Researcher: The target is 6-hydroxymethyl-7,8-dihydropterin pyrophosphokinase from Sulfolobales: MNMKIKNDYVEKLNIIRDKRVAVVGAGPNLVSVNEISEDLIISADGATNFLYEHGIIPDIIVTDLDGISVFPEESIYVVHAHGDNIRKLYKVNNMKIVIGSAQVFPFGNIHLFGGFTDGDRAVILAKLFKAKEIVLYGMDFDSGYVGKYSKPYYEQNLPANWVKRNKLKIAKQIIEQVLSKDL

The starting design is a 63-residue minibinder: NNMAIFIKILAEMDELSDEVLEAIAKFEKSGDSSPKSFKKFQKKIARKVAKFLKKLKKLLKKQ

The predicted pose of the binder on its target:
């Protein structure tokens, strides 16, 4: 399977400018979200499944392909494949508008892009494209749990192992700096 | 442009992630779960994160 990055859609991300932006993660408190009133919705990976179940189509979807299992046609996809998730690149075939960074070289070299969460990538994206305001949903990194919607086969929120807790702590630090007034 | 900066930030996040995972693996293989050893490990992680956050701040300010 040969996947290509289509950067000619990048201008579509300018819809973020001057908007009140909701960034929706798949953290444990996502299941308690009743309404989202912001102008524009960016969902992170498996949070897309929750929104879709509730009749909400995100404007932009930031995903490493791990947790997402629904593919609204209208959404702009920002795909960041890494490590083991490169095997999930087939999901891109269900996406109409795709912006991505994954490459597969013919001679066996695969550039692996790691990360901490799709939520922190989504917040950085919103900041760089000049959102007027960023409001977080389902991004409760201190809970000690991973959310039900983190994987399509989870039936409930689950305790985070210590590796995941370290990653979540770092993701929180990144988001706090991005949203800091000092920027 | 904003997408170029975004891609660079993602690359720096990837590098940090690799460094963190390597530090975790090394700590686990050491077999030393003492409070002193764990505190040293935490300080190592914090130093790597602080270095990344400094780079992130600079990249975000180039806007």
């Amino acid at each position: 399977m040969n996947m290509k990055i289509k950067n000619d859609y990048v201008e579509k991300l300018n819809i973020i400018r001057d908007k009140r932006v909701a960034v929706v993660g798949a953290g444990p408190n996502l299941v308690s979200v009743n309404e989202i009133s912001e102008d524009l919705i960016i969902s992170a990976d498996g949070a897309t499944n929750f929104l879709y179940e509730h009749g909400i189509i995100p404007d932009i979807i930031v995903t490493d392909l791990d947790g997402i299992s629904v593919f609204p046609e209208e959404s702009i996809y920002v795909v960041h494949a890494h490590g083991d998730n490169i095997r999930k690149l087939y999901k891109v075939n269900n996406m109409k508008i795709v912006i991505g960074s994954a490459q597969v070289f013919p001679f066996g070299n695969i550039h692996l892009f790691g990360g901490f969460t799709d939520g922190d990538r989504a917040v950085i994206l919103a900041k760089l494209f000049k959102a007027k305001e960023i409001v977080l949903y389902g991004m409760d990194f201190d809970s000690g749990y991973v959310g039900k919607y983190s994987k399509p086969y989870y039936e409930q929120n689950l305790p985070a192992n210590w590796v995941k807790r370290n990653k979540l702590k770092i993701a929180k630090q990144i988001i706090e700096q991005v949203l800091s007034k000092d920027l | 442009n904003n997408m170029a900066i975004f891609i660079k930030i993602l690359a720096e996040m990837d590098e940090l992630s690799d460094e963190v995972l390597e530090a975790i693996a090394k700590f686990e293989k050491s077999g030393d779960s003492s409070p002193k050893s764990f505190k040293k490990f935490q300080k190592k992680i914090a130093r790597k994160v602080a270095k990344f956050l400094k780079k992130l701040k600079k990249l975000l300010k180039k806007q």

Where does it sit?

Modeller: Its two helices lie along a largely hydrophobic surface. Helix 1 runs from the target's Leu128 and Ile124, past Arg121 and the Phe116 loop, to Trp162. Helix 2 returns along the target's Ile170, Ile174 and Leu183. All structures and outcomes here are computed predictions, with no experimental test behind them.

Researcher: Does the F6W+M13V+D14Y candidate show enhanced affinity over the starting design?

Modeller: No, predicted affinity is greatly diminished. In helix 1, Phe6 originally nestles among the target's Val78, Arg121, Ile124, Leu125 and Leu128, Met13 rests against Asp120, Arg121 and Ile124, and Asp14 hydrogen-bonds to His80. The candidate has no reliable placement. Tryptophan may be too bulky, but no single substitution can be blamed.

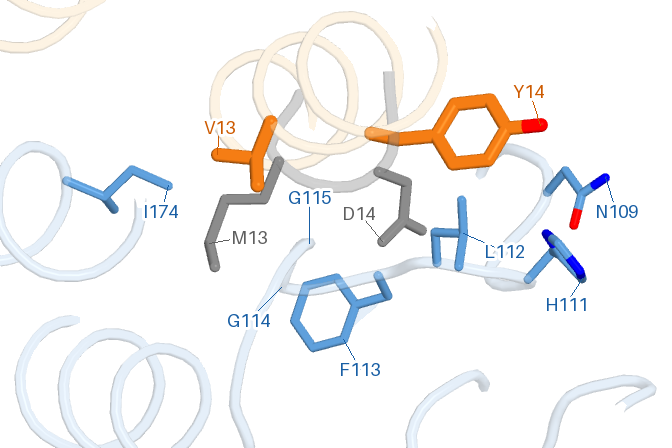
D14Y and M13V near the target's His111, Phe113 and Gly115, with old side chains gray, new ones orange and target residues blue. Dashes in these pictures mark polar contacts in a single prediction; the text counts only contacts that most of the models share.

Researcher: If the binder carried L16E, would its binding get stronger?

Modeller: No, it is predicted to weaken sharply. Leu16 in helix 1 lies against the target's Phe116, whereas glutamate finds no stable partner. The binder shifts, and its Phe6 loses the target's Ile124. A charge probably suits this aromatic surface poorly. The starting design remains the current lead.

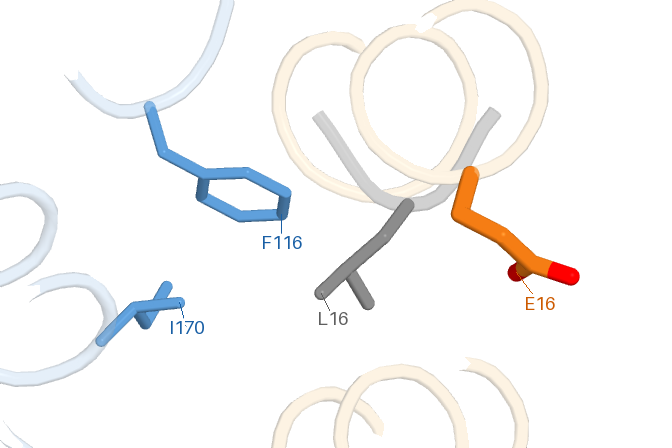
L16E with the target's Phe116 and Ile170.

Researcher: Is S17E harmful or helpful to the complex?

Modeller: Helpful, in the prediction. Ser17 in helix 1 touches the target's Gly115 and Phe116. The longer glutamate reaches the target's Lys167 and forms a salt bridge, which plausibly explains the gain. This becomes the current lead.

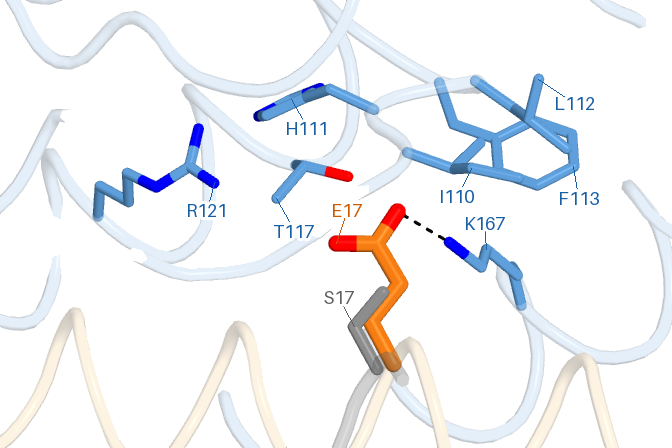
S17E with target residues including Phe113, Arg121 and Lys167.

Researcher: Does V20M+L60V give better affinity than the current lead has?

Modeller: No, poorer computed affinity. In helix 1, Met20 keeps valine's contact with the target's Ile170 and adds Lys167. In helix 2, Val60 keeps leucine's contact with the target's Leu128 but trades Val178 for Lys127 and Leu183. The shorter branch may fill that patch less well, though either substitution could be responsible. Both are dropped.

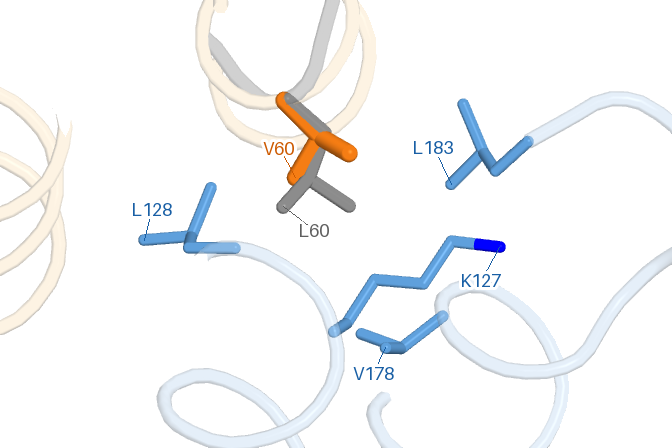
L60V with the target's Lys127, Leu128, Val178 and Leu183.

Researcher: Does M13L+L21M+E28M weaken the interaction?

Modeller: Yes, the predicted interaction weakens. Along helix 1, position 13 leaves the target's Arg121 and Ile124 for Phe116, and position 21 trades Ile110 for Val163 while keeping Lys167. Met28 still touches the target's Trp162 but lacks glutamate's hydrogen bond to it. These effects cannot be separated, and the current lead stands.

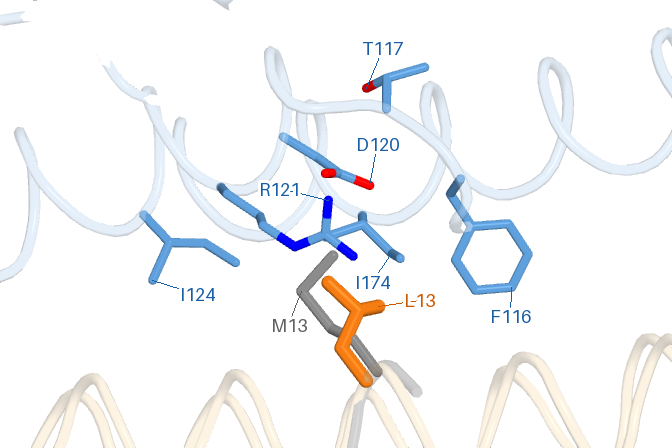
M13L with target residues including Phe116, Arg121 and Ile124.

Researcher: Does the F38K candidate show enhanced affinity?

Modeller: No, predicted affinity is comparable. Phe38 in helix 2 leans on the target's Trp162. Lysine makes no lasting contact, and the binder's Glu28 also stops packing there. That suggests the phenylalanine contact is dispensable, but the substitution is not kept.

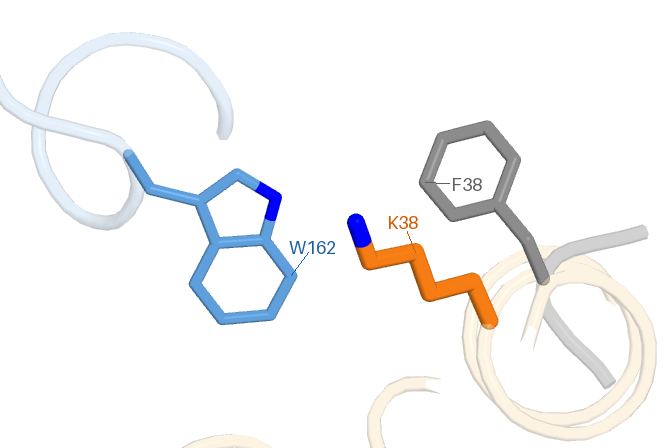
F38K with the target's Trp162.

Researcher: If the binder carried I9W, would its binding get stronger?

Modeller: No, modelled binding is much weaker. Both side chains at this helix 1 position touch the target's Ile124. With tryptophan, however, the binder's Phe6 loses Ile124, Met3 loses Ile99, and Asn2 loses its hydrogen bond to the Leu128 backbone. Despite new contacts farther along, the large ring seems to unseat this end of the helix. Ile9 stays.

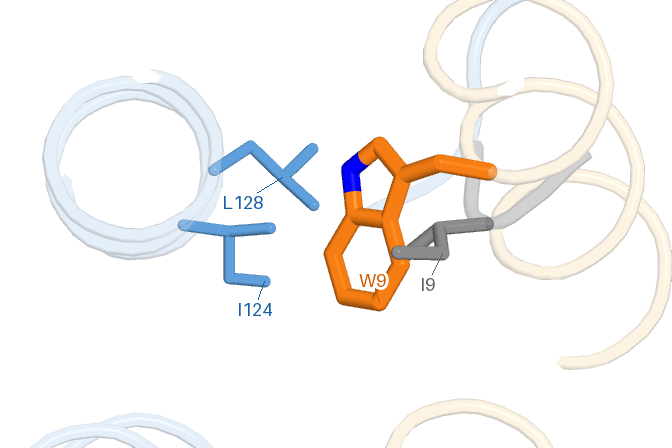
I9W with the target's Ile124 and Leu128.

Researcher: Is N2P+L21N harmful or helpful?

Modeller: It is predicted to help. Pro2 gives up asparagine's hydrogen bond to the target's Leu128 backbone and packs against Leu128 and Phe129, and the binder's Met3 gains Phe129 too. Proline often fits well at the start of a helix. Asn21 loses leucine's contacts with the target's Ile110 and Lys167, with no consistent replacement. Neither substitution can take sole credit, and both enter the current lead.

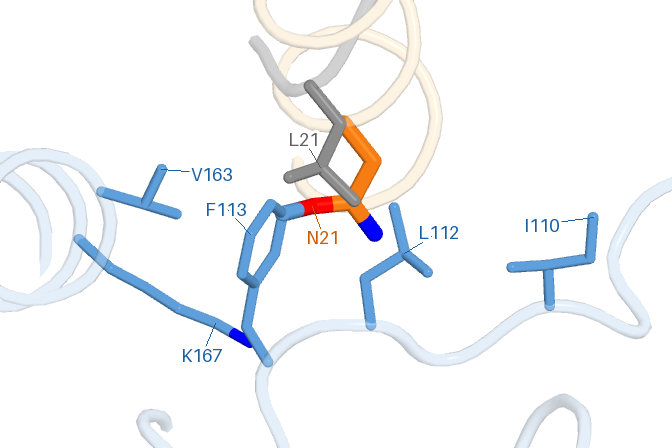
L21N with target residues including Ile110, Phe113 and Lys167.

Researcher: Does F6Y+F38Y+Q63N give better affinity?

Modeller: Yes, better predicted affinity. Tyr6 retains the target's Ile124, Leu125 and Leu128, exchanges Val78 for Ser101 and Arg121, and hydrogen-bonds to the Arg121 backbone. Tyr38 stays on the target's Trp162 and adds a hydrogen bond to Asn166. At the binder's tail, Gln63 only grazes the target's Lys130, while Asn63 hydrogen-bonds to the Leu128 backbone. Adding polar bonds while keeping the rings may be the benefit, though the individual shares are unknown. All three join the current lead.

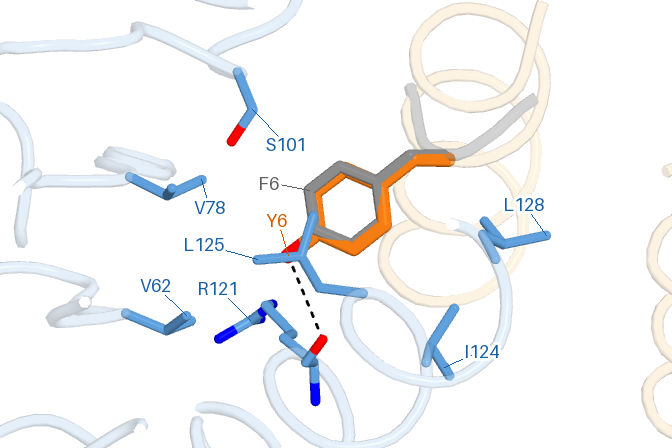
F6Y with target residues including Ser101, Arg121, Ile124 and Leu128.

Researcher: Does V49L weaken the interaction?

Modeller: No, the modelled interaction is essentially unaffected. Leucine keeps this helix 2 position against the target's Ile170 and also reaches Gln173. Valine apparently covers the hydrophobic spot well enough, and it stays.

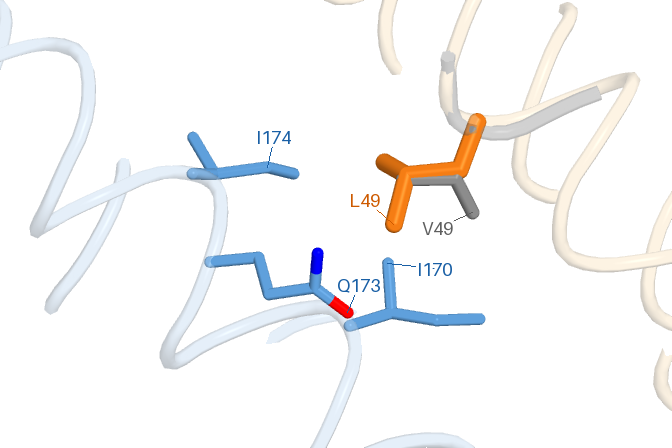
V49L with the target's Ile170, Gln173 and Ile174.

Researcher: Does the L10M candidate show enhanced affinity?

Modeller: No, computed affinity is comparable. In helix 1, methionine keeps leucine's contacts with the target's His80 and Arg121 and adds Ile124. The binder's Asp14 and Asp18 gain hydrogen bonds to His82, but Tyr6 loses its backbone bond and Met13 loses Ile124. Gains and losses may cancel, and Leu10 stays.

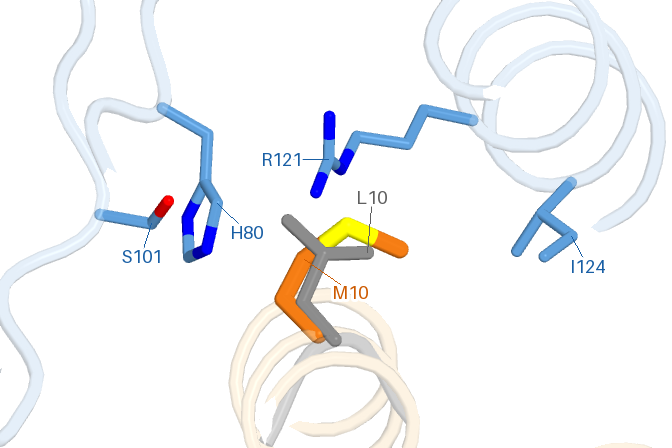
L10M with the target's His80, Ser101, Arg121 and Ile124.

Researcher: If the binder carried I9V+N21T+N63A, would its binding get stronger?

Modeller: No, it is expected to weaken instead. Val9 still touches the target's Ile124. In the current lead, Asn21 now hydrogen-bonds to the target's His111 and Lys167, whereas threonine just rests on Phe113. Ala63 replaces asparagine's bond to the target's Leu128 with one from its own backbone to Lys130, and the binder's Tyr38 loses its bond to Asn166. The lost polar contacts may account for the decline. None of these is kept.

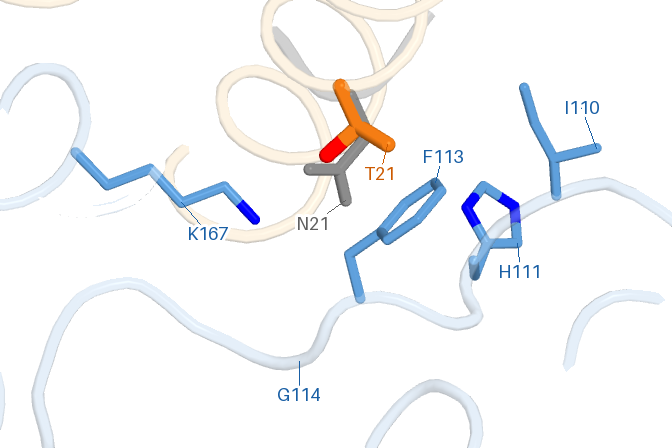
N21T with target residues including His111, Phe113 and Lys167.

Researcher: Is N21D harmful or helpful?

Modeller: Neither, as the prediction is roughly neutral. Aspartate replaces asparagine's hydrogen bonds with a salt bridge to the target's Lys167 and a bond to the Leu112 backbone, while still touching His111. The binder's Glu17 also changes partners. One polar network seems as good as the other, so Asn21 stays.

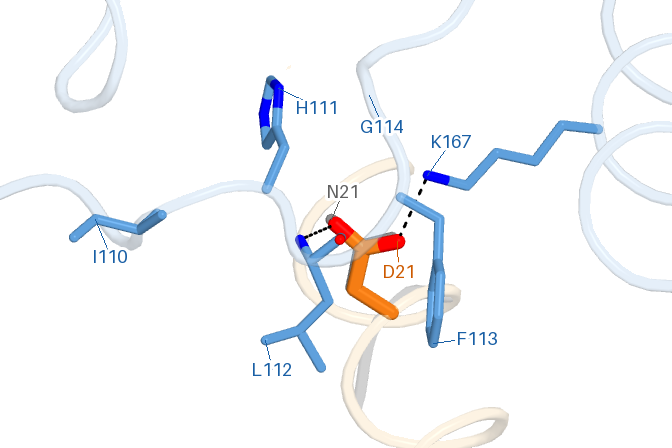
N21D with target residues including His111, Leu112 and Lys167.

Researcher: Does Y6L+L10H+F41L give better affinity?

Modeller: No, predicted affinity is about equal. Of tyrosine's target partners, Leu6 keeps only Leu125 and Leu128. His10 leaves the target's His80, stays on Arg121 and hydrogen-bonds to Ser101, perhaps compensating. In helix 2, Leu41 touches the target's Trp162 as phenylalanine does. The current lead is unchanged.

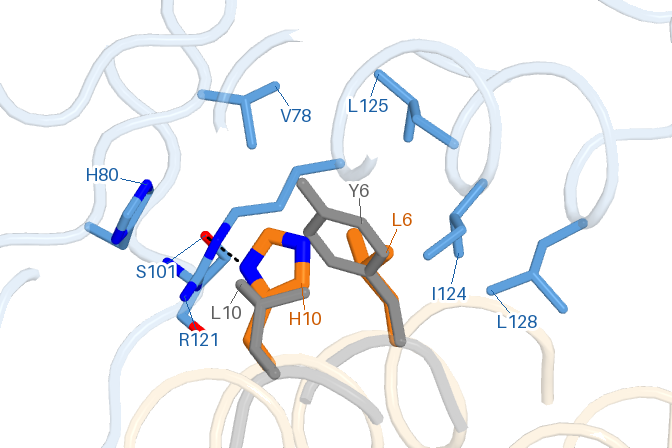
Y6L and L10H with target residues including Ser101, Arg121, Leu125 and Leu128.

Researcher: Does M13R+I45M weaken the interaction?

Modeller: No, it is essentially unaffected in the model. Arg13 gives up methionine's contact with the target's Ile124 for packing on Phe116, a salt bridge to Asp120 and a bond to the Thr117 backbone. It also sits near the target's positive Arg121, which may offset those gains. In helix 2, Met45 only brushes the target's Ile170, which isoleucine packs against. Neither is adopted.

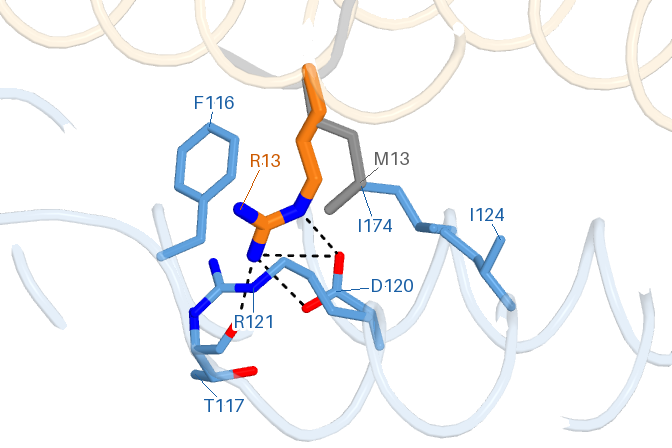
M13R with target residues including Phe116, Thr117, Asp120 and Arg121.

Researcher: Which design is best overall?

Modeller: The one carrying N2P+F6Y+S17E+L21N+F38Y+Q63N: NPMAIYIKILAEMDELEDEVNEAIAKFEKSGDSSPKSYKKFQKKIARKVAKFLKKLKKLLKKN

Its predicted binding is far better than the starting design's, and its modelled interface is confident.

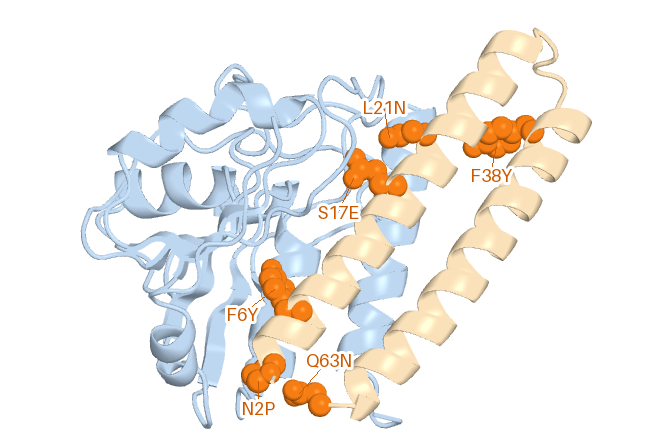
The final complex, with the target pale blue, the binder pale orange and side chains that differ from the start as orange spheres.

Researcher: What does this target want from a binder?

Modeller: The predictions favor a hydrophobic face with polar partners along its edge. Binder positions 2, 3, 6, 9 and 60 cover the region around the target's Ile124, Leu128 and Phe129, with tyrosine suiting 6 and isoleucine 9. Leu16 covers the target's Phe116, aliphatic side chains at 20, 45, 49 and 53 line Ile170 and Ile174, and aromatics at 27, 38 and 41 meet Trp162, though 38 and 41 tolerate alternatives.

At the edge, glutamate at binder position 17 is the only gain traced to a single substitution. In the final model it bonds to the target's Gly115 backbone, so its Lys167 salt bridge may not be the whole explanation. Asparagine or aspartate suits 21, and the hydrogen-bonding Tyr38 and Asn63 are favored as part of a group.

The predictions argue most clearly against a negative charge at binder position 16 and tryptophan's bulk at 9. Extra contacts alone, as at 10 and 49, bring no predicted gain.